The target is the DNA repair protein RadC from Bacilli.

Target sequence: MEQIASRFIGRDDREVFFVMCLNTRNNVVAVLRCHVGSLNASLVHPREVFKSAILNNAASVIVAHQHPSDDITPSKEDINVTKRLVEAGKLLDIEVLDHLVVNSDNGFTSLKERGYI

Starting minibinder: MNFYLPMLYAAYRNKMAKTKNKSIRNRLLRIIKELISLESGFDEEKLKEVEKELEEIEKELDKMGESEENEIFKDIVEQMKSFAEEMKNQ

Here is the predicted structure of the unmutated complex.
């Protein structure tokens, strides 16, 4: 029953993103769900990513966000925010390993695999 | 959780990035993608194939002895077997 409800969450027209925090051995230590506000148009907010990473003592992070349209093609905004996250991660010594765009059918695109990281 | 397996795929790809056994690494990455696909479209025969491949990899690892790399592979096999078992109970 929880599984059915979580699957319907993936079809919500509101945008969310997740931060997966990894330690120095590359083990997952936290996965945090973040709800995107409407203040900036950005789906992934660097402040929220690194707040979560610092609080969980992450050595690195993977971020993912969902497109309500189910199109997993990275937008120009996705690419730009990814570059900003990578630069901030270099300053904070918290590496951004990947950024995933995910849809409701478990389809995903990796910006690392596409060469944007 | 629709996001967990895709994010775990990316995490495991990174965790295996420096491993020397590319055959086991590539087979495990393919298996994770098949499990992701099975979450959106369950197929009992494909799941049985995934379970067989996981058993084969586990047997190969048991013959190789201990190493940091083989412990990484074994941990991933164990996690993927757990996911496959959970799918059968859905």
């Amino acid at each position: 029953m929880e599984q059915i409800a979580s699957r319907f969450i993936g079809r919500d027209d509101r945008e969310v993103f997740f931060v997966m925090c990894l330690n120095t051995r590359n083990n997952v230590v936290a996965v945090l769900r973040c709800h995107v506000g409407s203040l900036n148009a950005s789906l992934v907010h660097p402040r929220e990513v690194f707040k979560s990473a610092i609080l969980n003592n992450a050595a690195s992070v993977i971020v993912a966000h969902q497109h309500p349209s189910d199109d997993i093609t990275p937008s120009k905004e996705d690419i730009n925010v990814t570059k900003r996250l990578v630069e901030a991660g270099k300053l904070l010594d918290i590496e951004v390993l990947d950024h995933l765009v995910v849809n409701s059918d478990n389809g995903f695109t990796s910006l690392k695999e596409r060469g944007y990281i | 959780m629709n996001f967990y397996l895709p994010m775990l795929y990316a995490a495991y790809r990174n965790k295996m990035a420096k491993t020397k056994n590319k055959s086991i690494r590539n087979r495990l990455l393919r298996i994770i993608k098949e499990l992701i696909s099975l979450e959106s479209g369950f197929d009992e025969e494909k799941l049985k194939e995934v379970e067989k491949e996981l058993e084969e990899i586990e047997k190969e690892l048991d013959k190789m002895g201990e190493s940091e790399e083989n412990e990484i592979f074994k941990d991933i096999v164990e996690q993927m077997k757990s996911f496959a078992e959970e799918m059968k109970n859905q």

All structures and binding outcomes here are computed predictions, not measurements.

Round 1. M1S with N14A vs. the starting design: stronger predicted binding. On the binder's first helix, Ala14 gives up a hydrogen bond to target Asn26 but stays against target Leu97. Ser1 only grazes the target, while neighboring Asn2 gains hydrogen bonds to target Gln66 and the Asn103 backbone. The gain may come from a better-seated N-terminus, though neither substitution is tested alone. Both carry forward into the current lead.

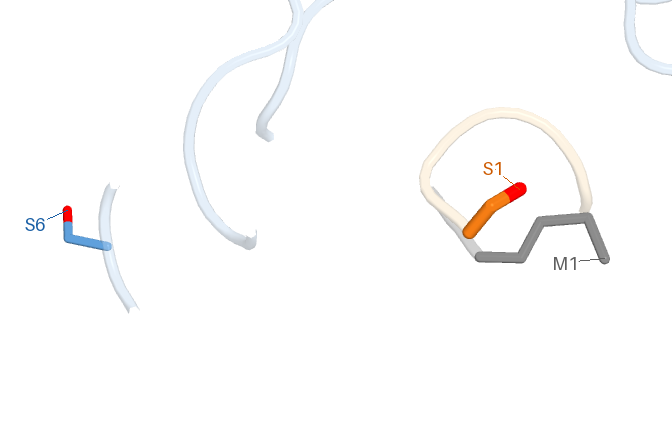
M1S near target Ser6, with the old side chain gray, the new one orange and target residues blue. Dashes in these pictures mark polar contacts in a single prediction; only those that persist from model to model count as bonds in the text.

Round 2. Applied to the current lead, F3I, R13Y and S40M strongly disfavor predicted binding. In the binder's N-terminal loop, Ile3 keeps target Phe18, Ala64 and Val102 but no longer reaches His65 or Gln66. Tyr13 cannot form the salt bridge to target Glu113, Met40 loses the hydrogen bond to the target's Asp105 backbone, and binder Asn2 lets go. The lost polar contacts may add up.

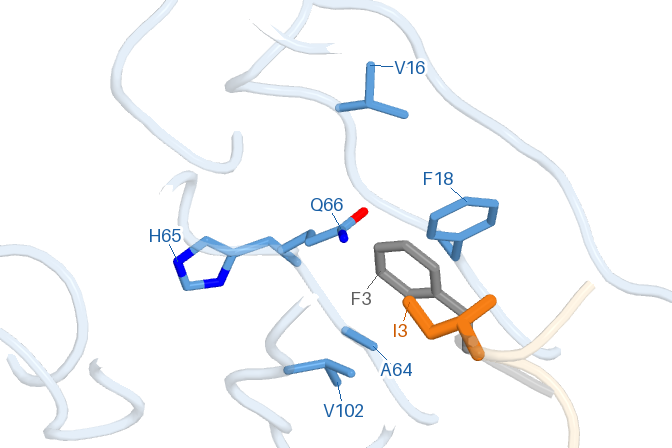
F3I with target Phe18, Ala64, His65, Gln66 and Val102.

Round 3. Model output for F3Y with R13I: severely impaired binding. The variant has no reliable placement, so its contacts cannot be read. In the lead, binder Phe3 lies against target Phe18, Ala64 and Val102, where an added hydroxyl may fit poorly. Isoleucine also removes the charge that binder Arg13 offers target Glu113.

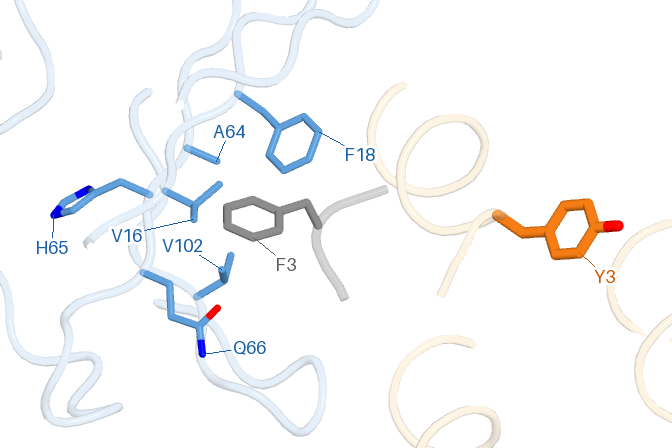
F3Y superposed on the lead's pose, with target Phe18, Ala64, Gln66 and Val102.

Round 4. What F3I with S67D does to predicted binding, relative to the current lead, is essentially nothing. Binder Ile3 retains most of the phenylalanine's partners, apart from target Gln66, and binder position 67 has no lasting target contact either way. A ring at position 3 thus appears dispensable, which shifts suspicion for round 2 toward R13Y, S40M or the combination. The lead is unchanged.

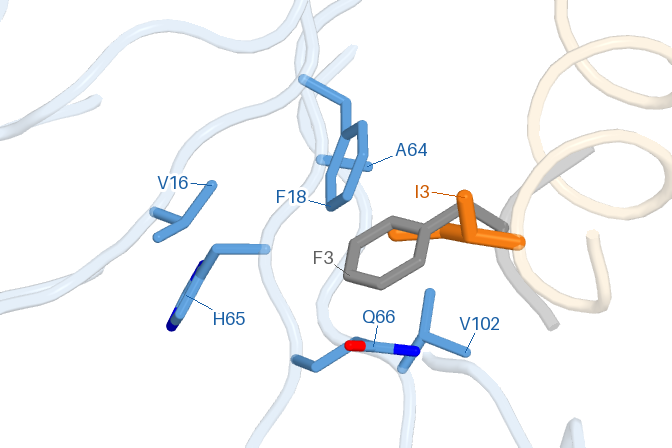
F3I with target Phe18, Ala64, His65 and Val102.

Round 5. P6L with K33T is predicted to render the binder far less potent at binding the target. Binder Pro6 rests on target Val102 and Phe108, whereas Leu6 meets target Val28 in a different binding pose. On the second helix, Thr33 loses the lysine's salt bridge to target Glu113. Either change could have unsettled the original arrangement.

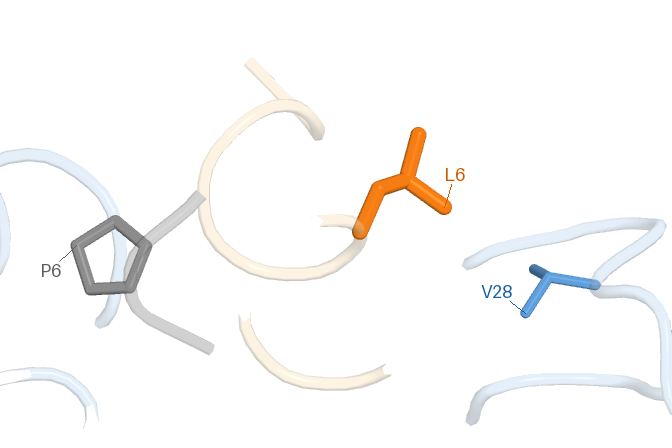
P6L near target Val28, with the old binder superposed on the new pose.

Round 6. A10R with I36V vs. the current lead: much weaker predicted binding. No dependable complex emerges. Binder Ala10 sits against target Ile62, Asp98 and Leu100, and arginine is probably too large for that spot, despite the nearby acid. Valine also shortens the binder side chain that touches target Asn106 and Phe108.

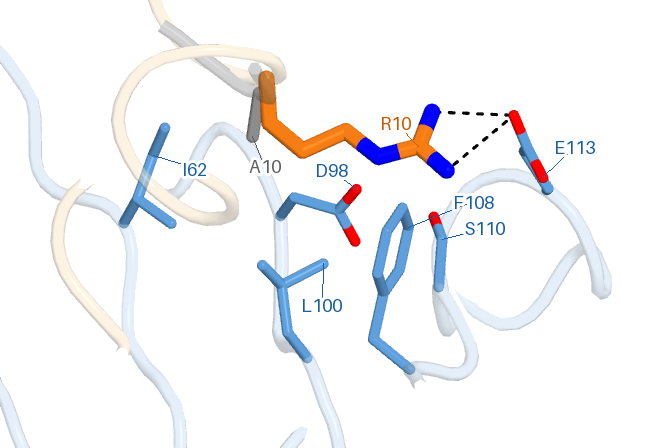
A10R with target Ile62, Asp98, Leu100 and Phe108.

Round 7. Applied to the current lead, A11I and K15W heavily disfavor modelled binding. Binder Ile11 makes firmer contact than alanine, with target Met20 and Val28. Trp15 bonds to the target's Asn26 backbone in place of the lysine's hydrogen bond to Asn27. Meanwhile binder Tyr4 leaves target Met20, and binder Met7 leaves target Phe18 and Val19, suggesting that the added bulk levers the helix out of position.

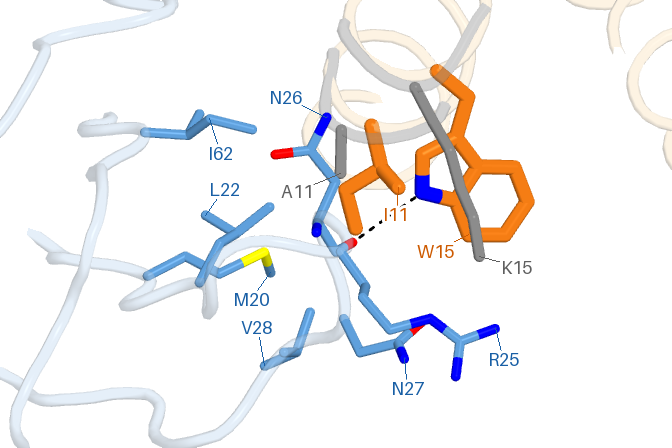
A11I and K15W with target Met20, Asn26, Asn27 and Val28.

Round 8. Model output for P6K with D75N: essentially unaltered binding. Binder Lys6 keeps the proline's contacts with target Val102 and Phe108, and adds hydrogen bonds to the backbone of target Asn103, Asp105 and Gly107. Its hydrocarbon stem suits the nonpolar surface and its amine suits the loop. Binder Asn2 and Glu39 lose hydrogen bonds, however, perhaps cancelling the benefit. Binder position 75 stays clear of the target. Neither substitution is kept.

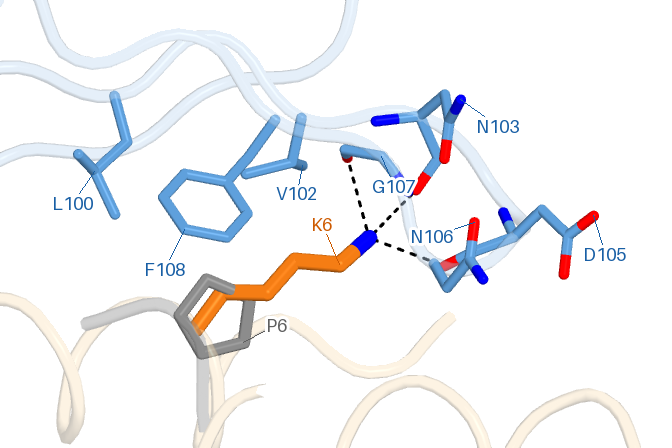
P6K with target Val102, Asn103, Asp105, Gly107 and Phe108.

Round 9. What S1L, A11L and K33E do to predicted binding is reduce it sharply. Binder Leu1 settles against target Gln66 and Ser104 as Asn2 loses its hold there, and Leu11 presses on target Leu22 and Ile62. Glu33 turns a salt bridge with target Glu113 into possible repulsion. The new nonpolar contacts apparently fail to offset the polar losses.

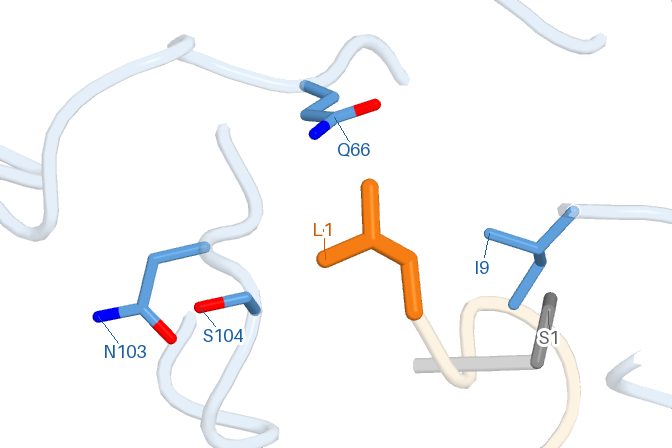
S1L with target Gln66, Asn103 and Ser104, the old binder superposed on the new pose.

Round 10. P6V, M7I and S40N are expected to leave the binder far less potent at binding the target. Binder Met7 normally spreads across the target's strands, touching Phe18, Met20, Ile62 and Ala64. The binder now docks differently: Ile7 holds no stable contact, Val6 brushes target Val28 and Val31, and Asn40 has left target Asp105. Adjacent beta-branched residues may suit this helical segment poorly.

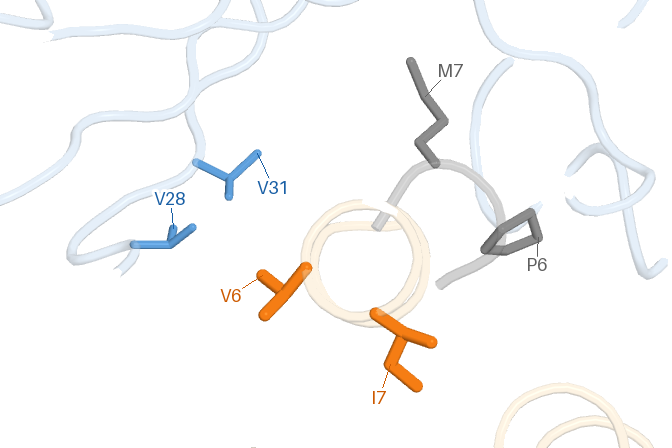
M7I and P6V near target Val28 and Val31, with the old binder superposed on the new pose.

Round 11. F3M, Y4V and M7Y vs. the current lead: far weaker predicted binding. The variant cannot be placed with confidence. All three original side chains cover the nonpolar target surface around Phe18 and Met20. Valine offers less coverage than binder Tyr4, and a rigid tyrosine may not fit where flexible Met7 does.

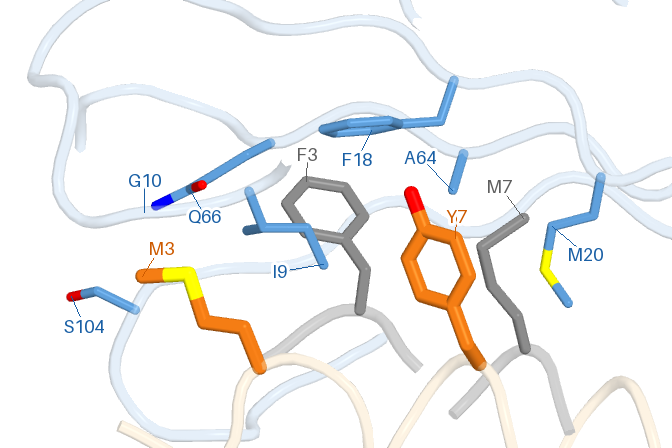
M7Y and F3M with target Phe18, Met20, Ala64 and Gln66.

Round 12. Applied to the current lead, F3L and E39Y markedly disfavor predicted binding. The binder shifts to another pose, with Leu3 off the target. Tyr39 only skims target Ile4 and Arg7, where the glutamate had hydrogen-bonded to target Asn106. Since isoleucine is tolerated at binder position 3, losing the ring is an incomplete explanation; leucine's shape or the change at 39 may matter.

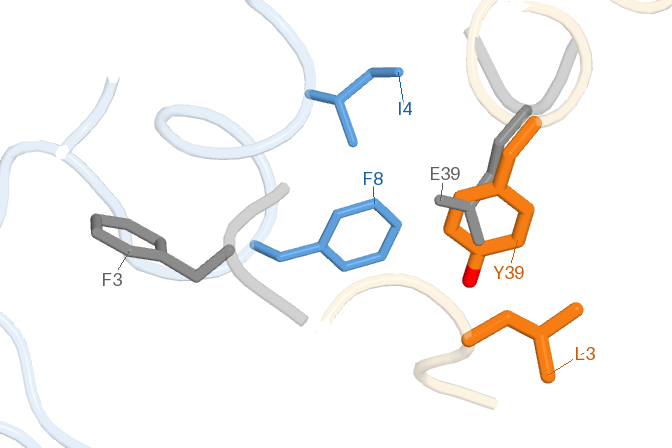
F3L and E39Y near target Ile4 and Phe8, with the old binder superposed on the new pose.

Round 13. Model output for S1H, N2W and F3Y: impaired binding. Binder His1 finds no lasting partner. Trp2 lies along target Gln66, Asn103 and Ser104, trading the asparagine's hydrogen bonds for one from its own backbone to target Asn106. Tyr3 retains only target Phe18, consistent with a poor fit for tyrosine, although its altered neighbors could be responsible.

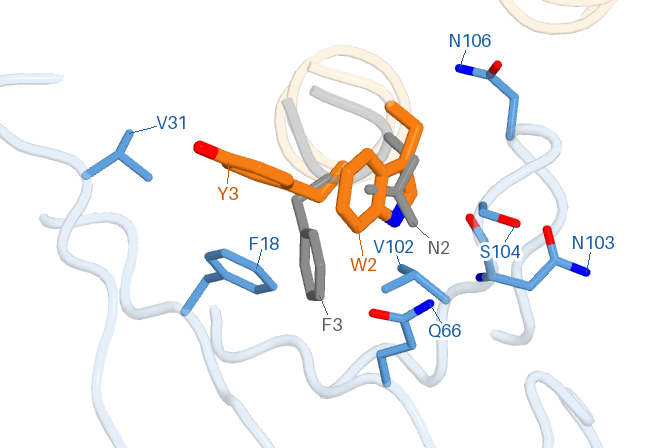
N2W and F3Y with target Phe18, Gln66, Asn103, Ser104 and Asn106.

Round 14. What P6Y with Y9F does to computed binding is greatly reduce it. No trustworthy pose is found. A bulky ring at binder position 6 may crowd target Val102 and Phe108. Binder Phe9 could still cover target Phe108, but lacks the hydroxyl with which Tyr9 bonds to target Glu113.

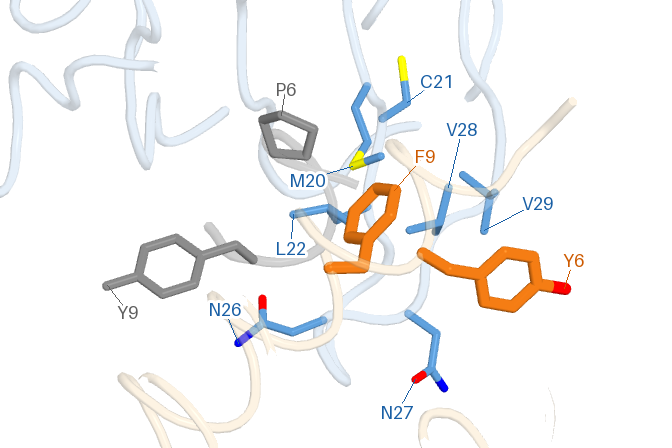
P6Y and Y9F superposed on the lead's pose, with target Met20, Leu22, Asn26 and Val28.

Round 15. F3H, P6K and S37K are predicted to render the binder more potent at binding the target. Binder His3 stays against target Phe18 and Val102 and adds a hydrogen bond to Gln66, a partner that binder Asn2 now releases. Lys6 again bonds to the target backbone at Asn103 and Asp105, and Lys37 reaches target Asn106, which the serine did not. P6K brought no net gain in round 8, so its companions probably contribute. All three carry forward into the current lead.

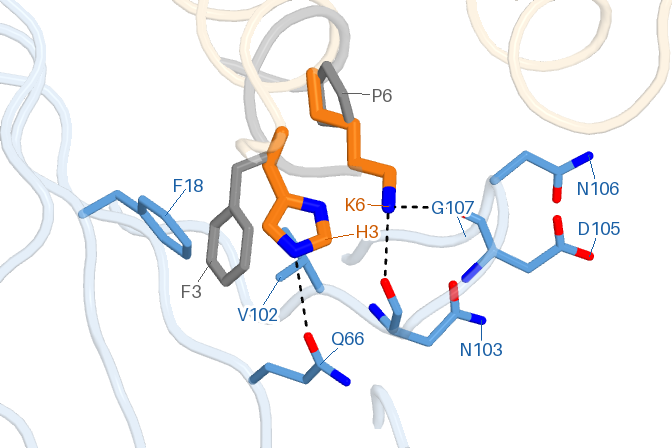
P6K and F3H with target Phe18, Gln66, Val102, Asn103 and Asp105.

Round 16. M7L, R13N and S40A vs. the current lead: equivalent predicted binding. Binder Leu7 keeps target Met20, Ile62 and Ala64, losing Phe18. Asn13 gives up the salt bridge to target Glu113, and Ala40 exchanges a hydrogen bond to target Asp105 for simple contact. Neither polar interaction seems essential in this lead, so earlier losses involving these positions may reflect the particular replacements or their companions. The lead stands.

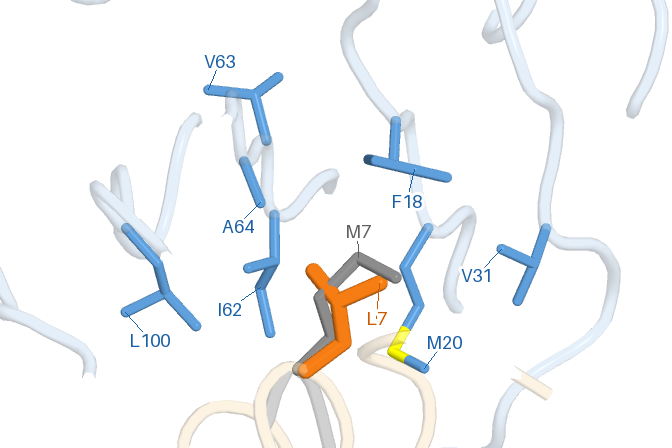
M7L with target Phe18, Met20, Ile62 and Ala64.

Round 17. Applied to the current lead, L8M with I36L is binding-neutral in the prediction. Binder Met8 sits more closely on target Met20 and Val28, and Leu36 switches from target Asn106 to Phe108, while Ala11 slips off target Leu22. These conservative substitutions seem to redistribute contact without adding much, and neither is kept.

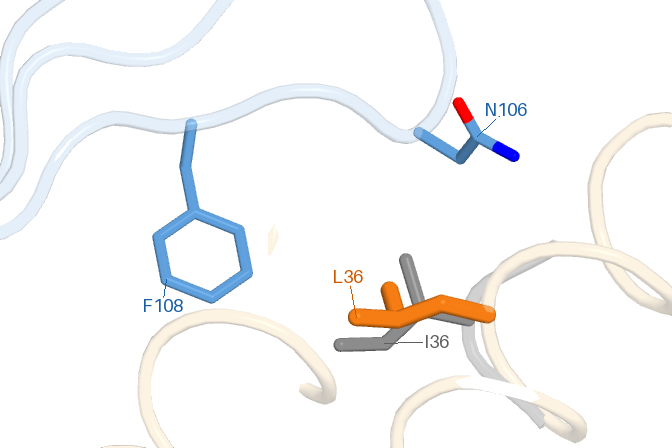
I36L with target Asn106 and Phe108.

Round 18. Model output for S1M, Y9R and A11E: greatly impaired binding. The variant has no credible docked position to inspect. Glutamate at binder position 11 would put a charge against nonpolar target Leu22, and Arg9 removes the ring that covers target Phe108. Both are plausible causes, whereas Ser1 had little contact to lose.

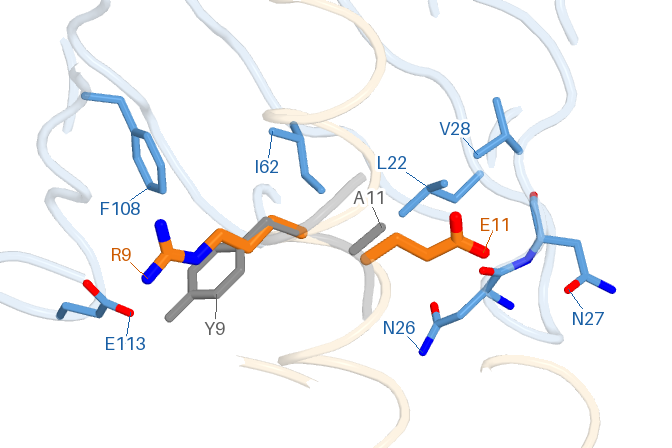
A11E and Y9R superposed on the lead's pose, with target Leu22, Ile62, Phe108 and Glu113.

Round 19. What K6E, L8K and Y9K do to predicted binding is reduce it substantially. Binder Glu6 still touches target Phe108 but loses the backbone hydrogen bonds, as expected if carbonyl oxygens now face a carboxylate. Lys8 brings a charge to nonpolar target Met20 and Val28, and Lys9 keeps neither of the tyrosine's contacts. Binder Arg13 and Ser40 also lose interactions.

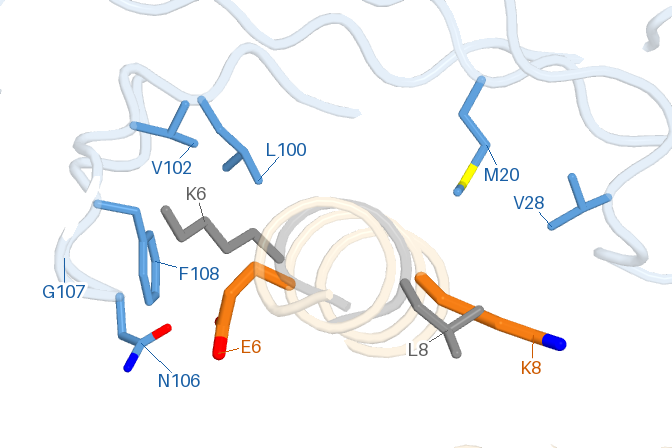
K6E and L8K with target Met20, Val28, Val102 and Phe108.

The best design overall is the round 15 lead, carrying M1S, F3H, P6K, N14A and S37K. It is predicted to bind far better than the starting design, with a confidently modelled interface.

Final sequence: SNHYLKMLYAAYRAKMAKTKNKSIRNRLLRIIKELIKLESGFDEEKLKEVEKELEEIEKELDKMGESEENEIFKDIVEQMKSFAEEMKNQ

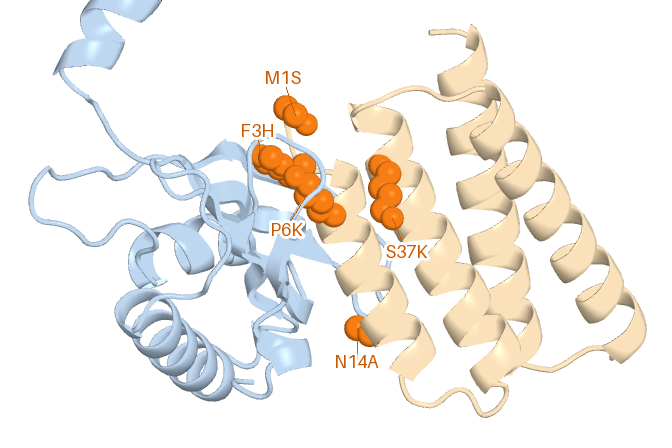
The final complex, with the target pale blue, the binder pale orange and side chains that differ from the start as orange spheres.

For this target, the predictions favor a helix laid across the nonpolar strands, with polar contacts at the edges. Binder position 7 suits methionine or leucine against target Met20, Ile62 and Ala64, with Tyr4 alongside. Alanines at binder positions 10, 11 and 14 appear to let the helix approach target Leu100, Leu22 and Leu97 closely.

At the edges, the favored binder residues are His3 for target Phe18 and Gln66, Lys6 for the Asn103 to Asp105 backbone, Tyr9 for Phe108 and Glu113, and Lys15 for Asn26 and Asn27. On the second helix, binder Ile36, Lys37 and Ser40 meet the target's Asp105 and Asn106. Positions 13 and 40 tolerate asparagine and alanine, respectively.

The predictions argue against enlarging binder Ala10 or Ala11, replacing Tyr9 or Lys33, placing tyrosine at 3 or 7, and putting a larger hydrophobic or acidic residue at 6. Each of these was tried alongside other substitutions, so the individual cautions remain inferences.